The target is dTDP-glucose 4,6-dehydratase from the Terrabacteria group, possibly shown as a single domain.

Target sequence: MRSFGVRATISNCSNNYGPYQHVEKFIPRQITNLIDGVRPRLYGAGHQIRDWIHVADHNRAVWDILDRGRIGQTYLIGADGELDNRTVVELLLAEFGRDPGDFDHVTDRPGHDQRYAIDATLLRTELGWRPHYGDFRAGLAATVAWYRDNEAWWRPQKEHTERAYAAAGEKVL

Starting minibinder: MQVINYRLSASEIPEEVKKSKKVKYVTDDDVDGIDFYDGDGGVSYIIKKVSDDEVRLSVIFNN

Computed backbone of the complex, before any changes:
């Protein structure tokens, strides 16, 4: 790629959640399991922490940066949504009216456990950006509703996705 | 996720971007419905036309 350096803005964001996330991803996988009456699958002990930001908030931030960002500047995008994976599963179970312990521990996935520290002060102060889903519980509820209402979008990929996890050796512990 | 946003003329769009199977062309009406995520973890592109001569190119790096 040729460098366009002086005519660019950059963003780095935390973990996205919300509509149109592939069912292989942590949150949509658990939502679609719950829709199908299958217990959520928590990878390992579930102590991994992520800063979760709703895709609509992320997308709006990217457009704000594209339209009004200072050339040459990097903007960090985050919504102060730091939660461990166990807490996310418990919140999802509550959204479906199920016991907070109604999940399986499964084989942990290879990957980075590194926690992001995201400081969105520049984005907020220079561009006036504010998250609409700053309350993670509200964003999660909206995401559950979206997957309930959009089964035609994700159902075709669900069977293949679950076969892939099984073929990769995922085991209930 | 990292996004690099370039302000380009239409003639400056690299050929590799135009030929990519991971390029989306969008308008202002698409903002809330755009999925920047690519499940393959690769590089994807979004092109937004601003005027006859000006485009915005977003290069999305999915980790």
């Amino acid at each position: 790629m040729r460098s366009f350096g002086v005519r660019a803005t950059i963003s780095n964001c935390s973990n996205n959640y919300g509509p149109y996330q592939h069912v292989e991803k942590f949150i949509p996988r658990q939502i679609t399991n719950l829709i199908d009456g299958v217990r959520p699958r928590l990878y390992g002990a579930g102590h991994q922490i992520r800063d979760w930001i709703h895709v609509a908030d992320h997308n709006r931030a990217v457009w704000d940066i594209l339209d009004r960002g200072r050339i040459g500047q990097t903007y960090l995008i985050g919504a102060d949504g730091e939660l461990d994976n166990r807490t996310v599963v418990e919140l999802l179970l509550a959204e479906f009216g199920r016991d907070p312990g109604d999940f399986d521990h499964v084989t942990d996935r290879p990957g980075h456990d590194q926690r992001y520290a995201i400081d969105a002060t520049l984005l907020r102060t220079e561009l006036g950006w504010r998250p609409h889903y700053g309350d993670f519980r509200a964003g999660l509820a909206a995401t559950v509703a979206w997957y309930r209402d959009n089964e035609a979008w994700w159902r075709p990929q669900k069977e293949h996705t679950e076969r892939a996890y099984a073929a990769a050796g995922e085991k209930v512990l | 996720m990292q996004v690099i946003n370039y302000r380009l003329s239409a003639s400056e769009i690299p050929e590799e971007v135009k030929k990519s199977k991971k390029v989306k062309y969008v308008t202002d009406d698409d903002v809330d419905g755009i999925d920047f995520y690519d499940g393959d973890g690769g590089v994807s592109y979004i092109i937004k036309k601003v005027s006859d001569d000006e485009v915005r190119l977003s290069v999305i790096f999915n980790n």

Nothing here was measured: the structures and the effects of every swap alike come from computation.

### Mutant 1: Y6K and D35M

Y6K with D35M appears to impair binding to the target, by a plain margin in the prediction. The running best at this point is the starting design. There, Tyr6 sits on the binder's first strand against the target's Phe4 and Ala8, while Asp35, in a loop, rests on the target's Tyr20. The mutant has no reliably predicted placement, so no new contacts can be read. One likely factor is that Lys6 trades an aromatic ring for a charged chain beside nonpolar neighbors. Neither swap is carried forward.

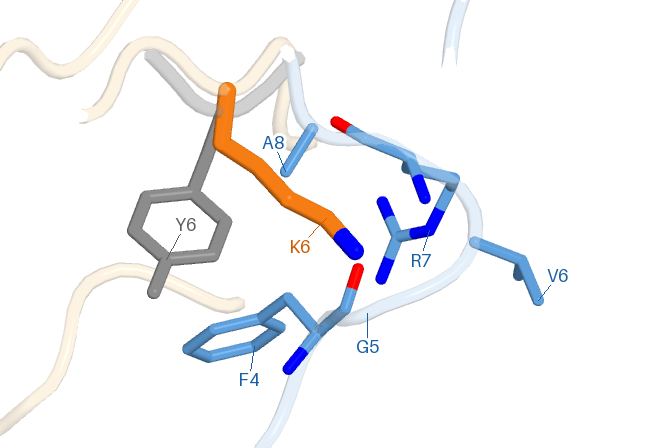
Y6K modelled on the earlier design's pose, with the old side chain in gray, the new one in orange and the target's Phe4, Gly5, Val6, Arg7 and Ala8 in blue. The close-ups each come from a single predicted structure, whose polar contacts are dashed; the description keeps to bonds found in a majority of the models.

### Mutant 2: P14L, V31F and K48H

P14L, V31F and K48H together: a far worse binder, as predicted. In the running best, still the starting design, Pro14 touches the target's Phe4 and Val31 lies against its Trp63. Lys48, on the third strand, also covers Trp63 and forms a salt bridge with the target's Asp67. The model no longer places the binder with any certainty. Histidine is shorter than lysine and mostly uncharged, so a weakened pairing with Asp67 may contribute, but the three swaps can't be separated. All are dropped.

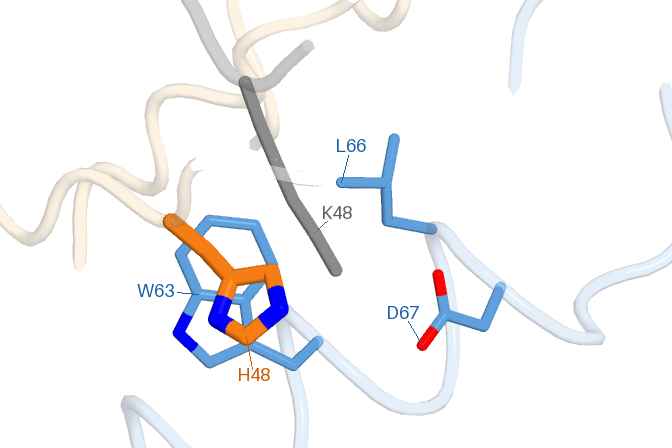
K48H modelled on the earlier design's pose, beside the target's Trp63, Leu66 and Asp67.

### Mutant 3: Q2K, Y37L and K48L

The combination of Q2K, Y37L and K48L is predicted to be a plain loss for binding. In the unchanged running best, the binder's Gln2 lies on the target's Ile10 and Asn12 and hydrogen-bonds to Asn12. Tyr37 packs against the target's Lys25 and hydrogen-bonds to it, and Lys48 pairs with Asp67. No dependable interface is predicted for the mutant. Leucine can't form a salt bridge or a side-chain hydrogen bond, which plausibly hurts at 48 and 37, though no single swap can be blamed. The starting design stands.

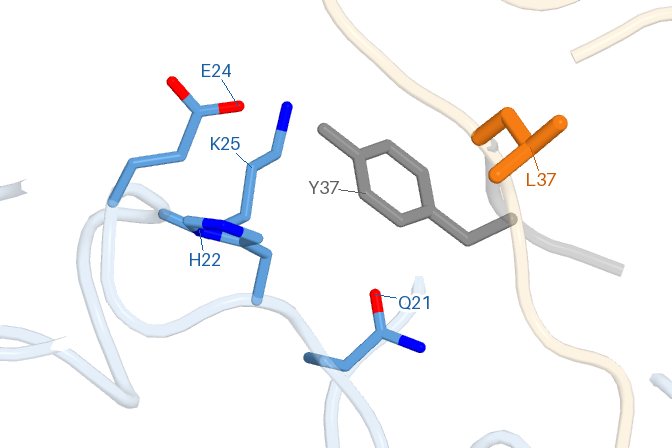
Y37L modelled on the earlier design's pose, beside the target's Gln21, His22, Glu24 and Lys25.

### Mutant 4: L8Y and S9A

It is the L8Y and S9A double mutant whose binding is assessed here, and that binding is predicted to be weaker than that of the running best. Before the swaps, Leu8 on the first strand packs against the target's Phe4, while its neighbor Ser9 has no steady target contact. Afterwards the model can't settle the interface. Tyrosine is bulkier than leucine and may fit less well, but a ring could in principle also sit against Phe4, so the old contacts don't really explain the drop. Neither swap is kept.

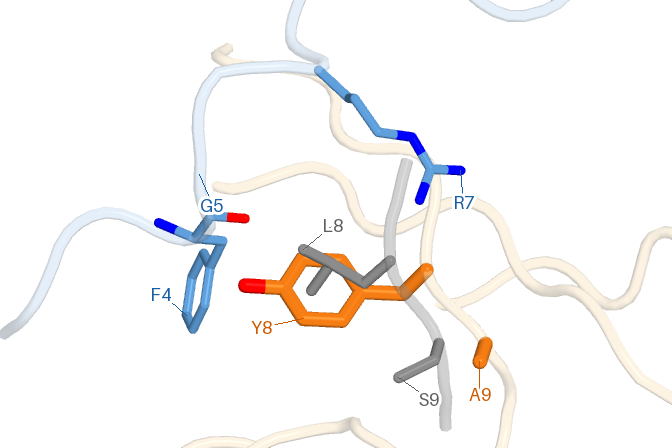
L8Y and S9A, shown with the target's Phe4, Gly5 and Arg7.

### Mutant 5: Q2L, L8M and F36Y

Q2L, L8M and F36Y together appear to impair binding strongly, according to the prediction. In the running best, Gln2 hydrogen-bonds to the target's Asn12, Leu8 meets Phe4, and the loop residue Phe36 packs on the target's His58, Asn59 and Val62. None of these can be traced confidently in the mutant. Leu2 keeps some bulk but loses the polar group that could answer Asn12, a plausible part of the loss. How much each swap contributes remains unknown, and the running best is unchanged.

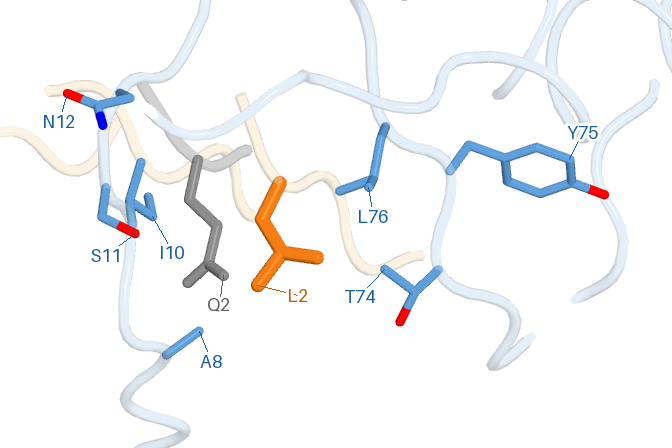
Q2L, shown with the target's Ala8, Ile10, Ser11, Asn12, Thr74, Tyr75 and Leu76.

### Mutant 6: V3L, I4R and R7M

V3L, I4R and R7M: a worse binder in the prediction. All three swaps fall on the first strand of the starting design. Val3 packs on the target's Val62, and Ile4 on its Ile10. Binder Arg7 packs on Ile71, and its side chain hydrogen-bonds to the backbone of the target's Leu66 and Gly69. Val3 and Arg7 also pair with the target backbone to backbone. The mutant gives no trustworthy contacts. Met7 can't replace arginine's side-chain hydrogen bonds, and Arg4 puts a charge near Ile10; either may matter. None of the three carries over.

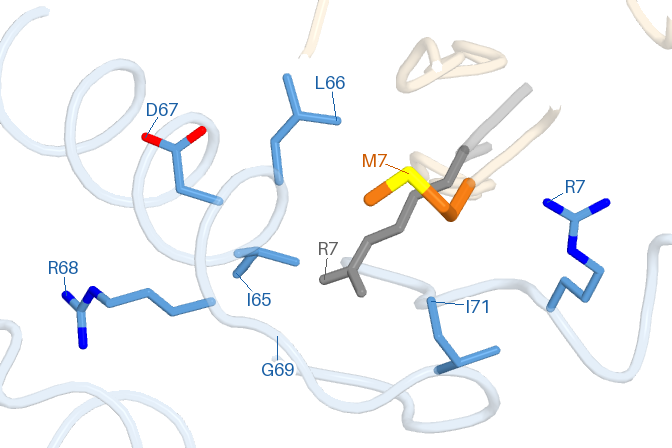
R7M, shown with the target's Arg7, Ile65, Leu66, Asp67, Arg68, Gly69 and Ile71.

### Mutant 7: Q2T, R7N and R56N

Q2T, R7N and R56N, taken together, are predicted to be a large loss for binding. The running best uses Gln2 to reach the target's Asn12, binder Arg7 to reach the backbone of Leu66 and Gly69, and Arg56, on the fourth strand, to cover Leu66. The model finds no firm arrangement for the replacements. All three new side chains are shorter than the old ones, so lost reach is a reasonable inference, but the swaps were only tried together. The starting design remains the one to beat.

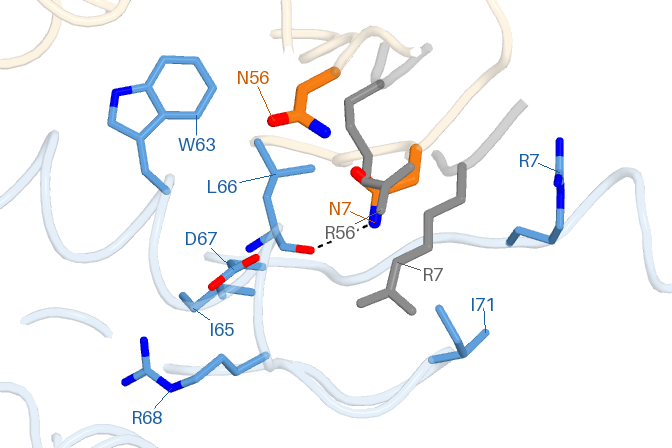
R7N and R56N, shown with the target's Arg7, Trp63, Ile65, Leu66, Asp67, Arg68 and Ile71.

### Mutant 8: R7Y, E16M and V26I

It is the R7Y, E16M and V26I mutant whose binding is judged here, and that binding is predicted to be far weaker than that of the running best. Binder Arg7 has the hydrogen bonds already described, Val26 on the second strand packs on the target's Trp63, and Glu16 has only a marginal contact with the target's Met1. The mutant's pose is too uncertain to supply a comparison. Tyr7 gives up arginine's charge and length, but the contacts can't show whether that, or one of the other swaps, is responsible. All three are set aside.

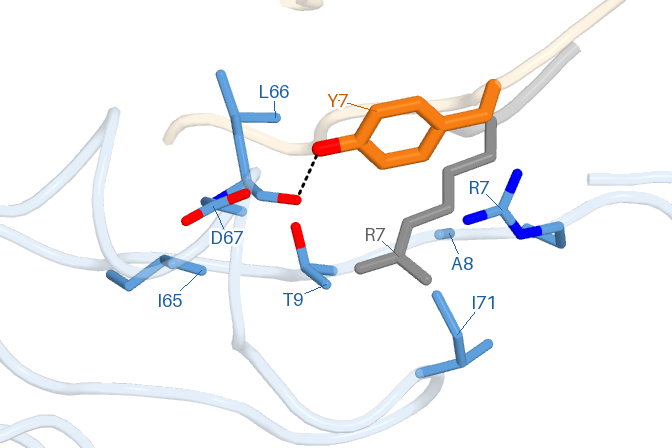
R7Y, shown with the target's Arg7, Ala8, Thr9, Ile65, Leu66, Asp67 and Ile71.

### Mutant 9: L8D and D32T

L8D with D32T appears to impair binding to the target, and the predicted drop is large. In the starting design, Leu8 packs on the target's Phe4, whereas Asp32 lies in a loop and makes only slight contact with Asn59. The mutant's interface isn't predicted reliably. A negative charge in place of leucine beside a nonpolar phenylalanine is a poor chemical match and may account for some of the fall, although D32T was never tested apart from it. The running best stays as it was.

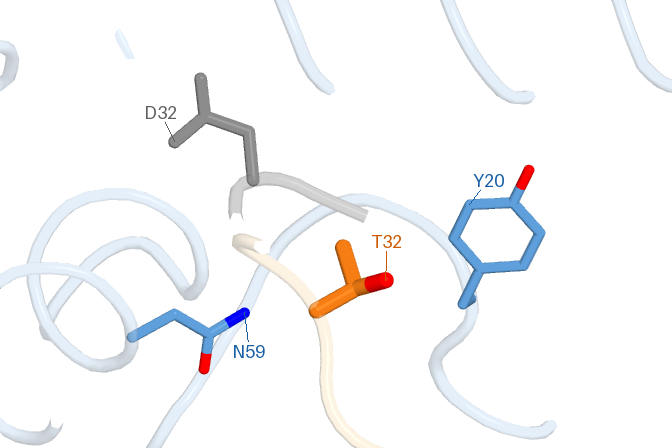
D32T modelled on the earlier design's pose, beside the target's Tyr20 and Asn59.

### Mutant 10: Q2H, V31A and I34K

Q2H, V31A and I34K: a worse binder, the model predicts. Gln2 starts out hydrogen-bonded to the target's Asn12. Val31 and Ile34 both pack on Trp63, and Ile34 also makes a backbone hydrogen bond to the target's Asn59. Once the swaps are made, the binder can't be placed with confidence. Alanine offers less nonpolar surface than valine, and lysine adds a charge, so poorer cover for Trp63 is one possible reason. The set gives no way to single out a culprit, and none of it is retained.

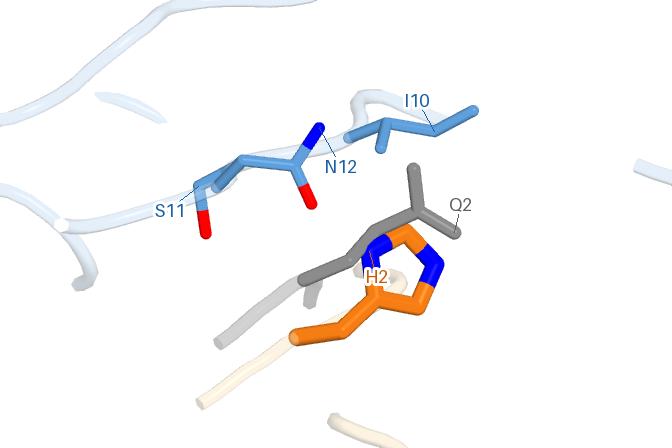
Q2H, shown with the target's Ile10, Ser11 and Asn12.

### Mutant 11: I4V and E12P

I4V plus E12P is predicted to be a large loss for binding. Ile4 of the running best packs on the target's Ile10, and the loop residue Glu12 forms a salt bridge with the target's Arg7. The mutant yields no settled interface. Valine is only a little smaller than isoleucine, while proline removes a negative charge that had an opposite partner, so the lost salt bridge may play a part. With both swaps made at once, that stays a guess. The starting design is still in place.

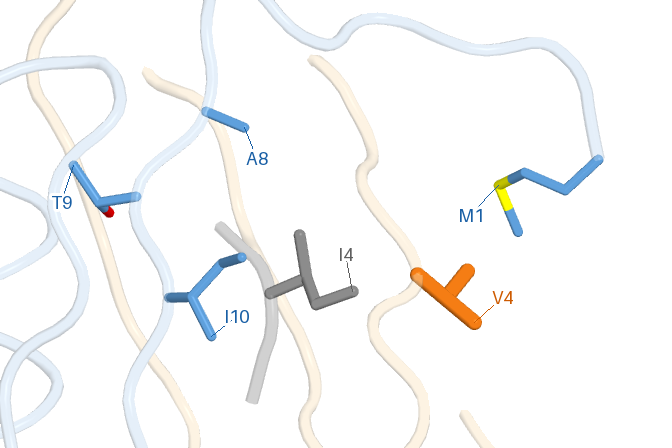
I4V modelled on the earlier design's pose, beside the target's Met1, Ala8, Thr9 and Ile10.

### Mutant 12: Y6F, D35K and Y45R

It is the Y6F, D35K and Y45R mutant whose binding is assessed here, and that binding is predicted to be about on par with that of the running best. This time the contacts can be compared. Phe6 leaves the target's Phe4 but packs on Val6 and Ala8. Lys35 still rests on Tyr20, as Asp35 did, and Arg45 loses a slight touch on Met1. Elsewhere, Glu12 loses its salt bridge and Pro14 its contact with Phe4. Keeping an aromatic ring at 6 may help preserve the fit. With no gain, the swaps aren't carried forward.

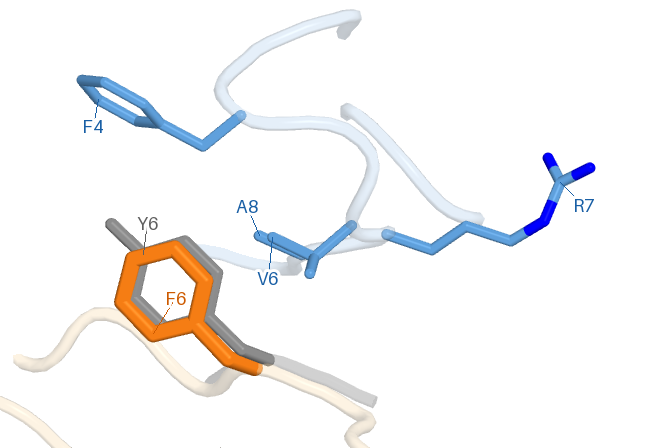
Y6F, shown with the target's Phe4, Val6, Arg7 and Ala8.

### Mutant 13: E12K, Y45F and R56E

E12K, Y45F and R56E together appear to impair binding to the target, a plain loss in the prediction. In the starting design, Glu12 pairs with the target's Arg7, Arg56 packs on Leu66, and Tyr45 only grazes Met1. No pose emerges that can be relied on. E12K reverses a charge, setting lysine where glutamate had faced an arginine, so repulsion is a plausible contributor. R56E reverses a charge as well, and the two effects can't be told apart. The running best doesn't change.

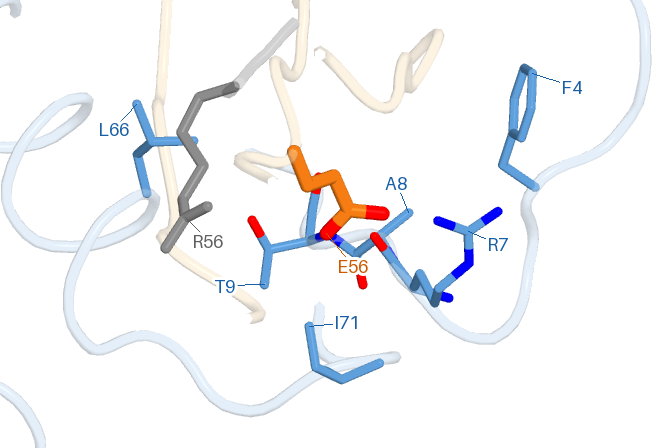
R56E modelled on the earlier design's pose, beside the target's Phe4, Arg7, Ala8, Thr9, Leu66 and Ile71.

### Mutant 14: R7Y and I34T

R7Y with I34T: a far better binder, by prediction. Tyr7 keeps the backbone pairing with the target's Arg7. Its side chain now packs on Arg7, Ala8, Thr9, Leu66 and Ile71, and hydrogen-bonds to Thr9 and to the backbone of Ile65 and Leu66. Thr34 gives up Ile34's contact with Trp63 and its backbone hydrogen bond to Asn59, but Gly33 now makes one there. Contacts with Phe4 and the Glu12 salt bridge disappear.

Tyrosine combines a ring with a polar hydroxyl, which may suit this mixed patch. Yet R7Y also appeared in mutant 8, which fared badly, so its benefit seems to depend on its companions. Both swaps are carried forward in the new running best.

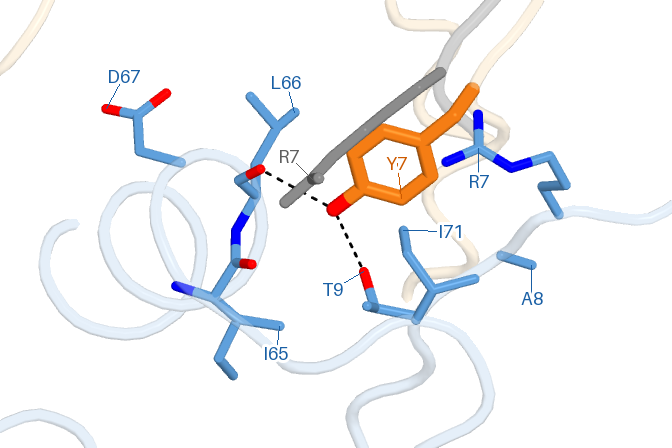
R7Y, shown with the target's Arg7, Ala8, Thr9, Ile65, Leu66, Asp67 and Ile71.

### Mutant 15: G33L, Y37F and D38S

G33L, Y37F and D38S, added to R7Y and I34T, are predicted to be a plain gain for binding. Leu33 keeps Gly33's backbone hydrogen bond to the target's Asn59 and adds packing on Trp63. Tyr37 had only brushed Tyr20 and Gln21. Phe37 packs on Val55, His58, Asn59 and Val62, with a backbone hydrogen bond to Gln21. Ser38 gains backbone pairing with His22, where Asp38 had no steady contact.

Phe36 loses several contacts in exchange. The added nonpolar surface at 33 and 37 probably helps, though the shares are unknown. All three swaps join the running best.

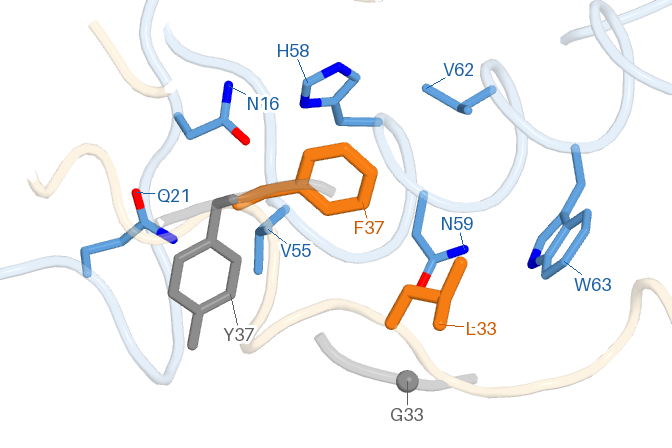
Y37F and G33L, shown with the target's Asn16, Gln21, Val55, His58, Asn59, Val62 and Trp63.

### Mutant 16: Y6H, D32K and F37I

It is the Y6H, D32K and F37I mutant whose binding is assessed here, and that binding is predicted to be far weaker than that of the running best. Tyr6 now packs on the target's Val6 and Ala8, Asp32 makes slight contact with Asn59, and Phe37 covers the Val55, His58, Asn59 and Val62 patch. The swaps leave no interface the model is sure of. Isoleucine is nonpolar but lacks phenylalanine's ring, so lost aromatic cover may contribute, with the other two swaps unresolved. Mutant 15 remains the running best.

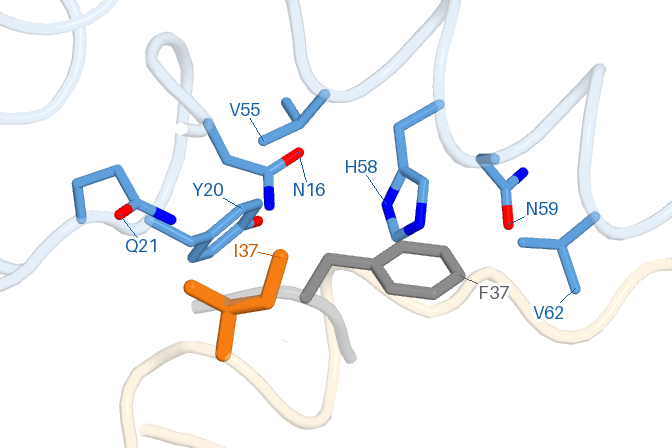
F37I, shown with the target's Asn16, Tyr20, Gln21, Val55, His58, Asn59 and Val62.

### Mutant 17: D28E and N63D

D28E with N63D appears to have almost no effect on binding to the target, in the model's estimate. Glu28 keeps the slight contact that Asp28 had with Trp63, and Asp63 gains a backbone hydrogen bond to the target's Lys25. Around them, Val31 and Lys48 gain packing on Trp63, while Asp29 loses a backbone hydrogen bond there and Thr34 loses contacts with Ala56 and Asn59. These gains and losses may roughly cancel. Neither swap is carried forward.

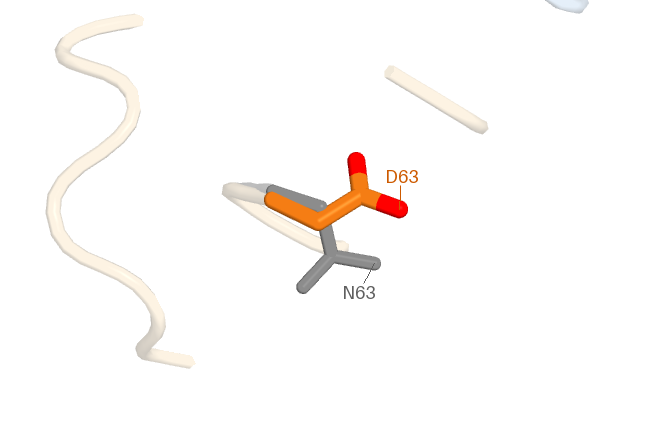
N63D, with no target residue close enough to be drawn.

### The best design

The overall best is mutant 15, which carries R7Y, I34T, G33L, Y37F and D38S. It is predicted to bind far better than the starting design.

Best minibinder: MQVINYYLSASEIPEEVKKSKKVKYVTDDDVDLTDFFSGDGGVSYIIKKVSDDEVRLSVIFNN

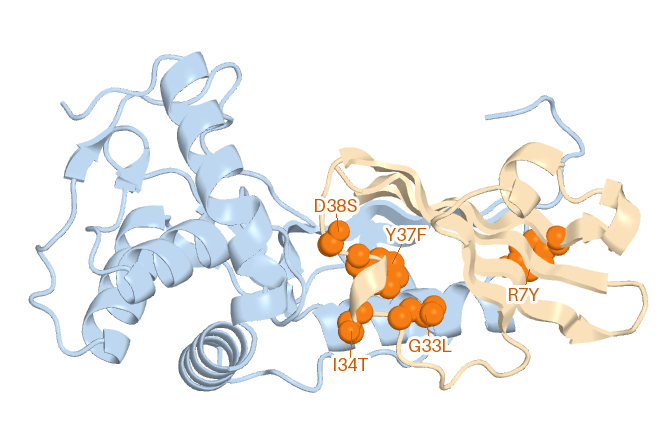
The whole complex, with the target in pale blue, the binder in pale orange and the side chains that differ from the start as orange spheres.

### What this target wants from a binder

The predictions favor a first strand that pairs by backbone with the target's strand from Arg7 to Cys13. Along it, Gln2 suits Asn12: lysine, leucine, threonine and histidine there all came in losing sets. Nonpolar Val3 and Ile4 suit Val62 and Ile10. Position 6 seems to want an aromatic ring, since phenylalanine held level while lysine and histidine sat in losing mutants. Position 7 favors tyrosine, but only in the right company.

The second region is the loop from 33 to 38, facing the target's helix residues from Val55 to Trp63. Leu33 and Phe37 supply nonpolar cover, and leucine or isoleucine at 37 came only in losing sets. Thr34 is well tolerated, whereas lysine there was part of a loss. At the edge, positively charged Lys48 and Arg56 both pair with Asp67 in the best design, and every replacement tried at either position came with a loss.

What to avoid, on this evidence, is charge placed against the nonpolar patches and the loss of positive charge near Asp67. Contact with Phe4 and the Glu12 salt bridge look dispensable, since the best design has neither. Every mutant combined swaps, so these lessons about single positions remain provisional.